Interviewer: The starting design is an antibody Fv against a nucleotide-binding universal stress protein of the UspA family, from Halobacteria.

Target: MDRALVVIDDTDTHRDLLAEAGEFARNGDADLVVMAWTTPETAEESNDAIQWVEEMEGTRFEETDATTVTRRFAEEFAADVLEDGDVDVSVEPVITDDGDLDEAILSTADRLACDHVFLVGRKRSPTGKAIFGDVAQRVLLNFDGPVTVTVQ

Starting design: VH: EVQLVQSGAEVKKPGSSVKVSCKASGGTSSNLAISWVRQAPGQGLEWMGGINVSTGTANYAQKFQGRVTITADESTSTAYMELSSLRSEDTAVYYCARLLIDTTTYTLGLDSWGQGTLVTVSS VL: NFMLTQPHSVSESPGKTVTISCTRSSGSISFHGAYWYQQRPGSAPTTVIYRFYNRASGVPDRFSGSIDSSSNSASLTISGLKTEDEADYYCQSLDYRLKALVFGGGTKLTVL

The predicted pose of the binder on its target:
Amino acid sequence: MDRALVVIDDTDTHRDLLAEAGEFARNGDADLVVMAWTTPETAEESNDAIQWVEEMEGTRFEETDATTVTRRFAEEFAADVLEDGDVDVSVEPVITDDGDLDEAILSTADRLACDHVFLVGRKRSPTGKAIFGDVAQRVLLNFDGPVTVTVQ
Amino acid sequence: EVQLVQSGAEVKKPGSSVKVSCKASGGTSSNLAISWVRQAPGQGLEWMGGINVSTGTANYAQKFQGRVTITADESTSTAYMELSSLRSEDTAVYYCARLLIDTTTYTLGLDSWGQGTLVTVSS
Amino acid sequence: NFMLTQPHSVSESPGKTVTISCTRSSGSISFHGAYWYQQRPGSAPTTVIYRFYNRASGVPDRFSGSIDSSSNSASLTISGLKTEDEADYYCQSLDYRLKALVFGGGTKLTVL
Repeated sequence: MDRALVVIDDTDTHRDLLAEAGEFARNGDADLVVMAWTTPETAEESNDAIQWVEEMEGTRFEETDATTVTRRFAEEFAADVLEDGDVDVSVEPVITDDGDLDEAILSTADRLACDHVFLVGRKRSPTGKAIFGDVAQRVLLNFDGPVTVTVQ
Repeated sequence: EVQLVQSGAEVKKPGSSVKVSCKASGGTSSNLAISWVRQAPGQGLEWMGGINVSTGTANYAQKFQGRVTITADESTSTAYMELSSLRSEDTAVYYCARLLIDTTTYTLGLDSWGQGTLVTVSS
Repeated sequence: NFMLTQPHSVSESPGKTVTISCTRSSGSISFHGAYWYQQRPGSAPTTVIYRFYNRASGVPDRFSGSIDSSSNSASLTISGLKTEDEADYYCQSLDYRLKALVFGGGTKLTVL
């Protein structure tokens, strides 16, 4: 394992997954790419939130959009879970529809030369995000390399 | 620490208007934003709208658009809420509160609540 | 276009712990945030929790906020209950499209 892609969301199961991926990467001298994602619909809501806050603060924020918000989440999530210094960690924010998440994972892994994928498999989400059960199955069938899946 | 003091109780007839004031003191804020919240007797809190006191930019809850006007006077650090075409169901305590903004997460909440202004609408 | 559902009432004895839930019907509560307000009888509301976890100034450590993304809910937990904690408690979240603050229906806490 030279570089692993870890797909995260804001749950305890994803925190445990990232912690385990971190141990794996440390022991194998590998890099981690932490992928966070949001939908185009949620990205539009992020832009609405930014605009509302700008109006109520009476100010304008430079270079702030949904991608920046998603990146910051991934950075903070990784910093909270992983110990500093032993593993090279980068973050990758992705905007994709729920139904396309498997393609987004595969294309991101290919583009960044990841040779291992870590993800959570689950059937339903109360937050309206994609059901990882189907996503995990499609990634397992199509990724050329090991896939680690934690089922929730 | 910002303190908010509201105008006194009012008794109004149906069809009239009421204007409630909310004066801020005890803080320096170029970013002071004020929200208005009402509470009918025995009921919960209902957000009406808010305003940035410096820019005068206001937004309103859909339920109140067309009947509520929120304004501000920066020189006195005072916000105003005017509700028109009053009905008996507008009888409520009207609160102002400072809009507290988290620019890291882009979330909005309230603090520094005023004491409330009872508006009674009766014929 | 969402609802925040709170229990209508909860009760517990002095010294015990109570948890008040706030469930968002659609859209992620983690994304939209949650705030908590206390209203004692005859008084204006006061802010107790900013955005999930952060206690407002002067609020005792026995008040805490939490979030459960799997149930799409926020919770206010009050340990070491005191009789002065008897109040109505409201959660609040956001509608970004409508630029509106949205309150839950409120929970009456009785300390027996």

How does it sit?

Designer: Every structure and binding outcome here is computed; nothing is measured. Numbering is sequential along each chain, with H: and L: marking the heavy and light chains and target residues unprefixed.

H:Ile101, H:Tyr106 and H:Leu108 cover a hydrophobic helix face running from Ala49 to Met56. The third light-chain binding loop surrounds Trp52, while L:Lys99 forms a salt bridge with Glu55.

Interviewer: Should H:T57F + H:L99Y + L:S30K + L:H32Y go into affinity maturation?

Designer: Optional; predicted binding seems unaffected. The new aromatics keep their predecessors' partners, Glu55, Met56 and Glu45, and L:Lys30 reaches Asp10. The extra packing brings no evident advantage, so the starting design remains our template, the best so far.

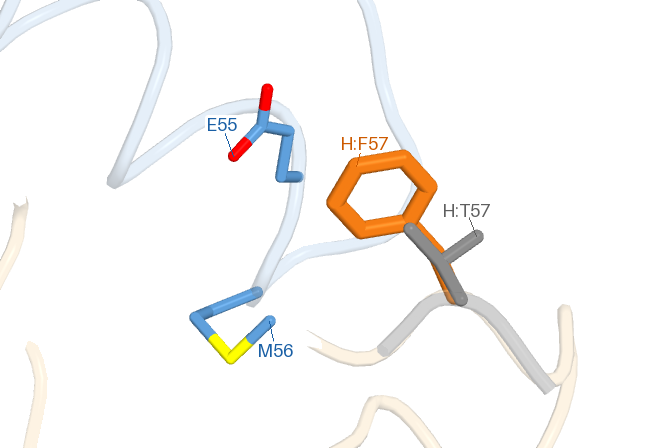
H:T57F is shown beside Glu55 and Met56, with the old side chain gray, the new one orange and target residues blue. Dashes in these pictures mark polar contacts in a single prediction; a bond that most other predictions lack is treated as absent in the text.

Interviewer: Should I expect H:N52I + H:T103P + L:F31L to leave binding intact, or change it?

Designer: Expect a large change for the worse. In the template, H:Asn52 hydrogen-bonds to the Met56 backbone, H:Thr103 meets Glu57 and Phe61, and L:Phe31 rests on Thr42, Glu45 and Ser46. Isoleucine's side chain cannot make that bond, and proline may distort the loop, but this candidate has no reliable placement to check.

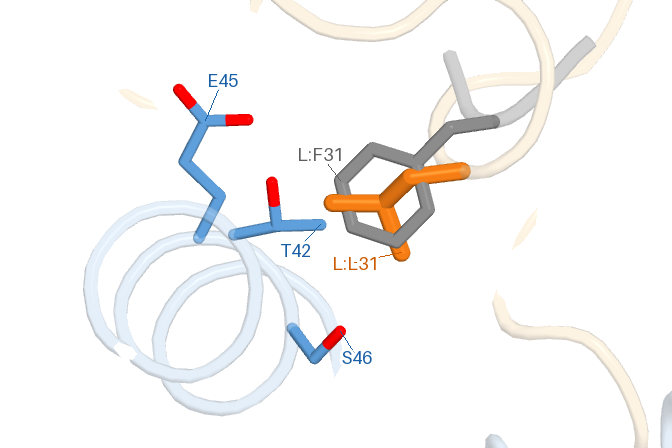
L:F31L is shown with Thr42, Glu45 and Ser46.

Interviewer: Does H:T57S + H:I101P + L:S30N + L:Y96D favour binding or disfavour it?

Designer: It strongly disfavours predicted binding, and the docking is uncertain. Proline may disrupt the packing of H:Ile101 on Val53, Met56 and Glu57, while aspartate puts a charge where a ring met Ala49 and Trp52. Neither is isolated as the cause.

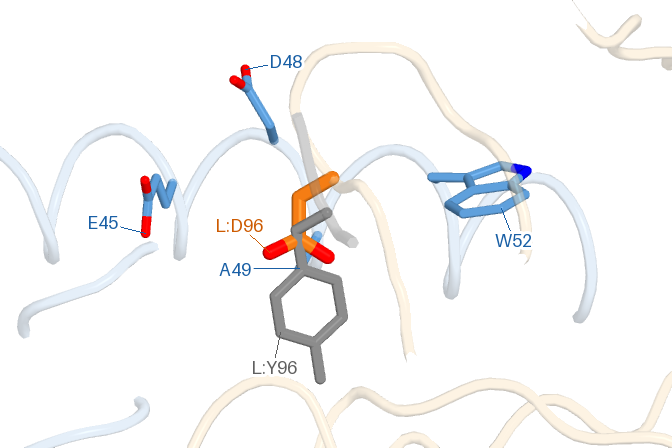
L:Y96D is shown with Glu45, Asp48, Ala49 and Trp52.

Interviewer: Is H:Y106F + L:Y96F harmful or helpful to the complex?

Designer: Helpful, in the prediction. Both rings shed a hydroxyl and keep their partners, with H:Phe106 adding Thr64 and L:Phe96 adding Glu45. The largely nonpolar pocket of Ala49, Ile50, Val53, Phe61 and Val69 plausibly prefers phenylalanine, though either mutation could be responsible. This becomes the template.

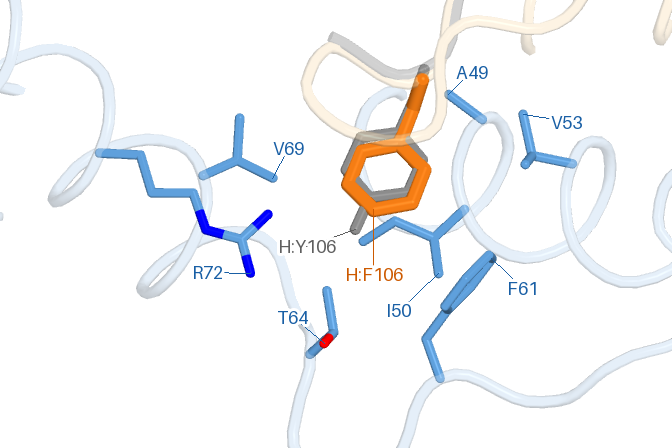
H:Y106F is shown among Ala49, Ile50, Val53, Phe61, Thr64 and Val69.

Interviewer: Is complex formation favoured or disfavoured by H:T103I + L:A100Y?

Designer: Disfavoured, as modelled. H:Ile103 leaves Glu57 for Ile50, Val53 and Thor64, while H:Ile101 loses Val53 and H:Phe106 loses Val53 and Phe61. The isoleucine may be crowding its neighbours out of their pocket. L:Tyr100, like the alanine, only grazes Trp52.

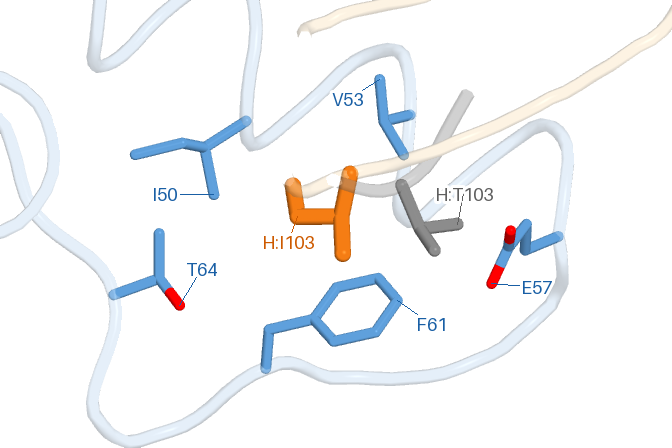
H:T103I is shown with Ile50, Val53, Glu57, Phe61 and Thr64.

Interviewer: Tighter or looser after H:T104Y + L:Y53K + L:L94N + L:K99R?

Designer: Predicted tighter. Where threonine hardly reached the target, H:Tyr104 lies against Arg72, makes a backbone hydrogen bond with it and also bonds to Glu75. L:Lys53 gains a salt bridge to Asp80, and unchanged L:Arg51 gains one to Glu76. L:Asn94 keeps Trp52, and L:Arg99 keeps the Glu55 bridge while adding Gln51. Engaging the acidic stretch from Glu75 to Asp80 probably helps. All four enter the template.

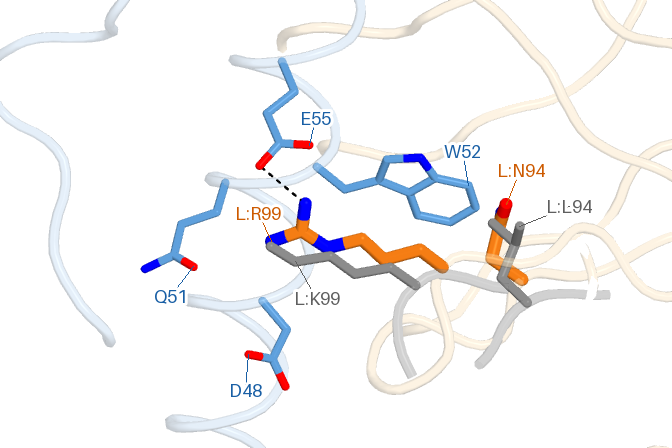
L:K99R + L:L94N is shown with Asp48, Gln51, Trp52 and Glu55.

Interviewer: Does H:A33K + H:Y104K + L:F31S belong in the maturation round?

Designer: Optional; computed binding is about the same. H:Lys33 gains a salt bridge to Glu57, but H:Lys104 keeps only the backbone bond to Arg72, and L:Ser31 gives up the ring's packing. Gains and losses may cancel, and the template stays.

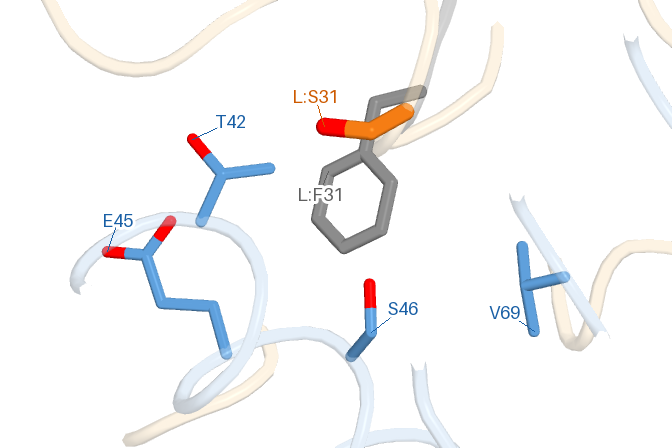
L:F31S is shown with Thr42, Glu45, Ser46 and Val69.

Interviewer: Would L:N54Y + L:R97S change binding or leave it intact?

Designer: Leave it intact, by prediction. L:Tyr54 hydrogen-bonds to Glu76 where asparagine had no lasting contact, and L:Ser97 skims Asp48 as arginine did. The new bond brings no clear benefit, so neither mutation is adopted here.

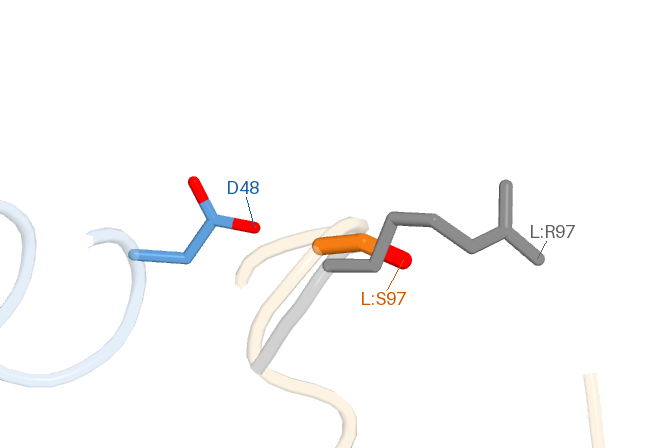
L:R97S is shown beside Asp48.

Interviewer: Does H:Y104K + L:F96L favour or disfavour binding?

Designer: It sharply disfavours modelled binding. H:Lys104 loses hold of Arg72 and Glu75, and the bridge from L:Arg51 to Glu76 disappears. L:Leu96 still touches Ala49 and Trp52. The same lysine was tolerated alongside other mutations, so either those compensated or losing the L:Phe96 ring matters more than its contacts suggest.

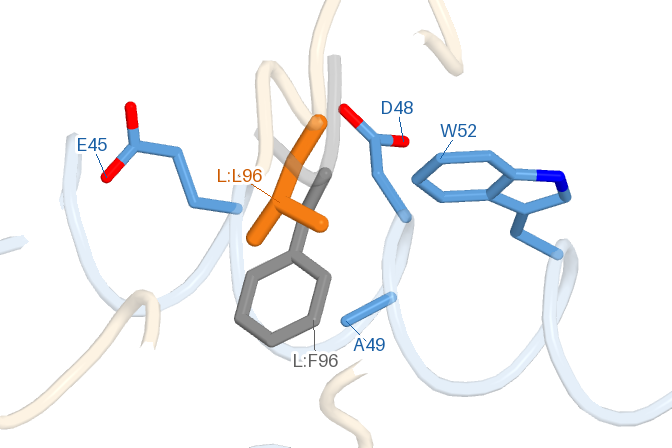
L:F96L is shown with Glu45, Asp48, Ala49 and Trp52.

Interviewer: Is H:A33Y + H:N59L + L:A100W helpful or harmful?

Designer: Neither; the prediction is roughly neutral. All three go from glancing to closer contact: H:Tyr33 hydrogen-bonds to Glu57 and the Met56 backbone, while H:Leu59 and L:Trp100 press on Trp52. However, H:Asn52 and H:Leu99 lose their packing on Met56, so the added bulk may merely redistribute contacts. The template stands.

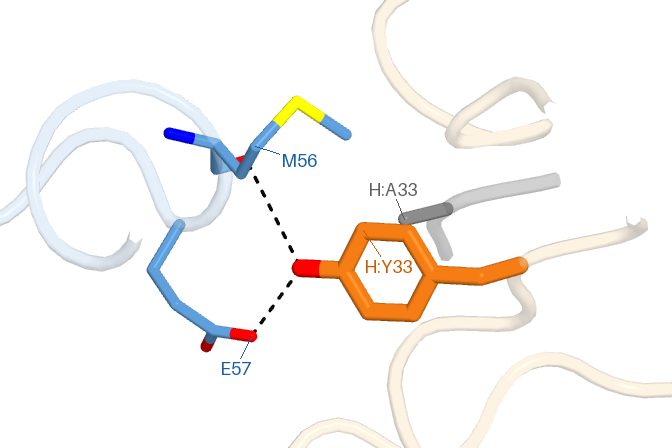
H:A33Y is shown with Met56 and Glu57.

Interviewer: Is complex formation favoured or disfavoured by H:T105V + L:R97S + L:R99Y?

Designer: Favoured, as computed. L:Tyr99 exchanges the Glu55 salt bridge for a hydrogen bond and packing, while keeping Gln51 and Trp52. A ring may suit that helix surface. H:Val105 and L:Ser97 remain peripheral, but L:Arg24 also gains a bridge to Glu45, so the credit is unresolved. This candidate becomes the template.

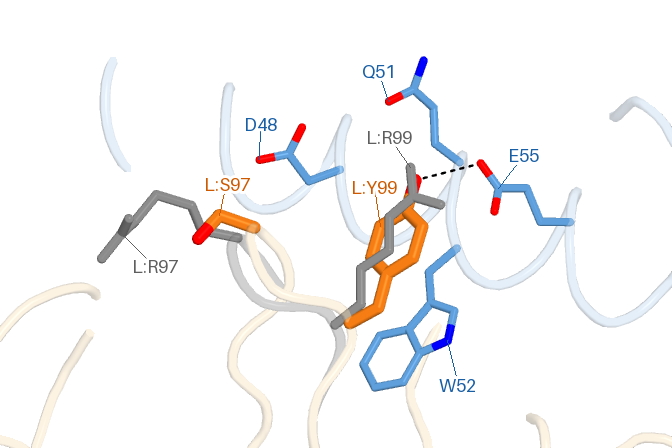
L:R99Y + L:R97S is shown with Asp48, Gln51, Trp52 and Glu55.

Interviewer: Tighter or looser with H:I101R + H:V105G + L:S28F + L:S30T?

Designer: Predicted much looser, with no dependable bound arrangement. Arginine may fit poorly where H:Ile101 meets Val53, glycine may slacken that loop, and phenylalanine may crowd the place of L:Ser28 beside Thr42 and Glu45. These remain guesses.

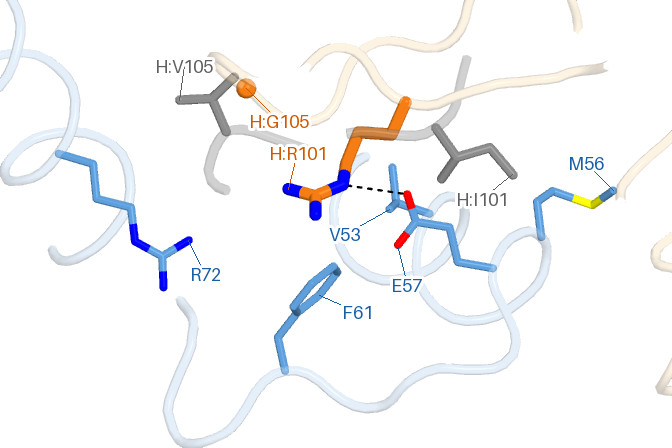
H:I101R + H:V105G is shown with Val53, Met56, Glu57, Phe61 and Arg72.

Interviewer: Should H:S54T + L:F52N + L:N54Y go into maturation?

Designer: Yes; it seems to boost predicted binding. L:Tyr54 both hydrogen-bonds to Glu76 and lies against it. L:Asn52 brushes Asp10 rather than Phe73 and Glu76, unchanged L:Ser30 gains a bond to Asp10, and H:Thr54, like serine, has no stable partner. Since L:N54Y appeared in a neutral candidate, the gain may depend on its companions or the newer template. All three are kept.

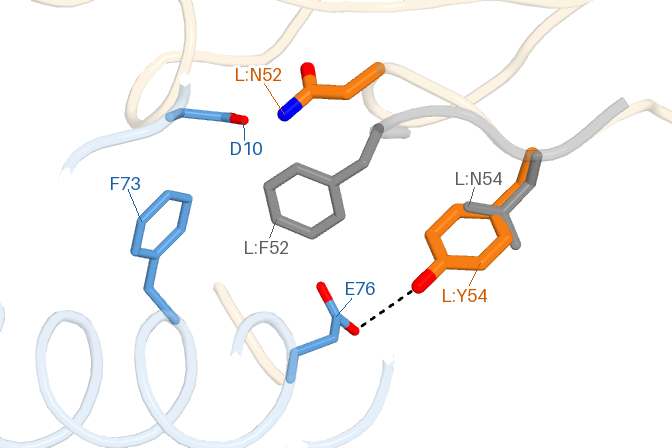
L:N54Y + L:F52N is shown with Asp10, Phe73 and Glu76.

Interviewer: Should I expect H:I101T + L:S97I to preserve binding or change it?

Designer: Expect it to be far worse. H:Thr101 hydrogen-bonds to Glu57 but abandons Val53 and Met56. H:Phe106 also loses Val53, and H:Tyr104 its bond to Glu75. With L:Ile97 staying at the fringe, lost hydrophobic packing is the likelier cause.

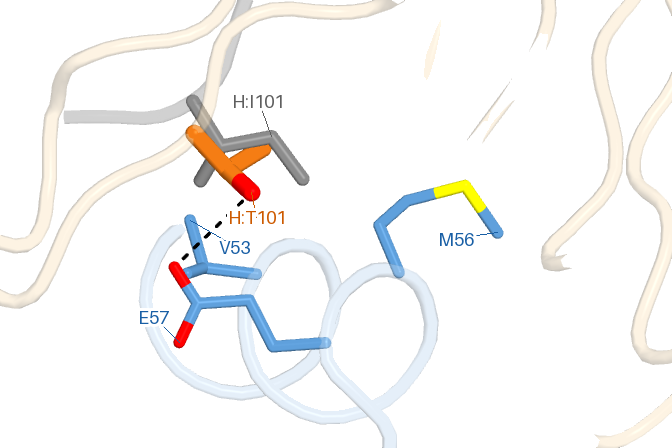
H:I101T is shown with Val53, Met56 and Glu57.

Interviewer: Which design comes out best?

Designer: The template carrying H:S54T + H:T104Y + H:T105V + H:Y106F and L:F52N + L:Y53K + L:N54Y + L:L94N + L:Y96F + L:R97S + L:K99Y. Its complex is confidently modelled, and it is predicted to bind far better than the start.

Final design: VH: EVQLVQSGAEVKKPGSSVKVSCKASGGTSSNLAISWVRQAPGQGLEWMGGINVTTGTANYAQKFQGRVTITADESTSTAYMELSSLRSEDTAVYYCARLLIDTYVFTLGLDSWGQGTLVTVSS VL: NFMLTQPHSVSESPGKTVTISCTRSSGSISFHGAYWYQQRPGSAPTTVIYRNKYRASGVPDRFSGSIDSSSNSASLTISGLKTEDEADYYCQSNDFSLYALVFGGGTKLTVL

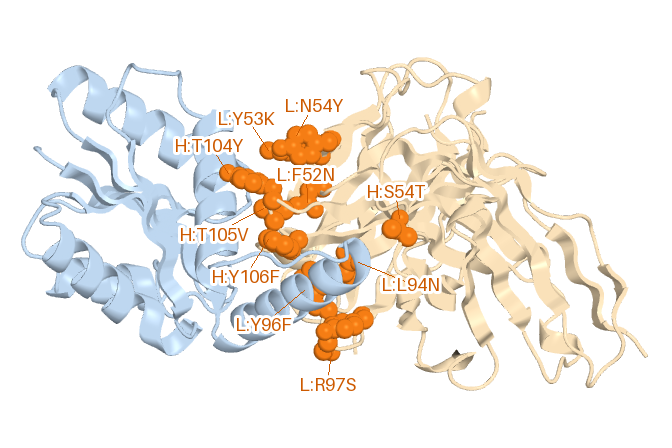
The whole final complex shows the target pale blue, the binder pale orange and side chains differing from the start as orange spheres.

Interviewer: What does this target want from a binder?

Designer: The predictions favour a nonpolar centre, with H:Ile101 on Val53 and Met56, H:Phe106 in the neighbouring pocket, and aromatic L:Phe96 and L:Tyr99 against Trp52. Around it, they favour hydrogen-bond donors and positive charges facing acidic residues: H:Tyr104 at Glu75, L:Arg51 and L:Tyr54 at Glu76, and L:Lys53 at Asp80.

They argue against proline or polar replacements for H:Ile101, proline or isoleucine for H:Thr103, and removing the ring of L:Phe96, although all these mutations came in combinations. Extra bulk around Met56 shows no clear benefit.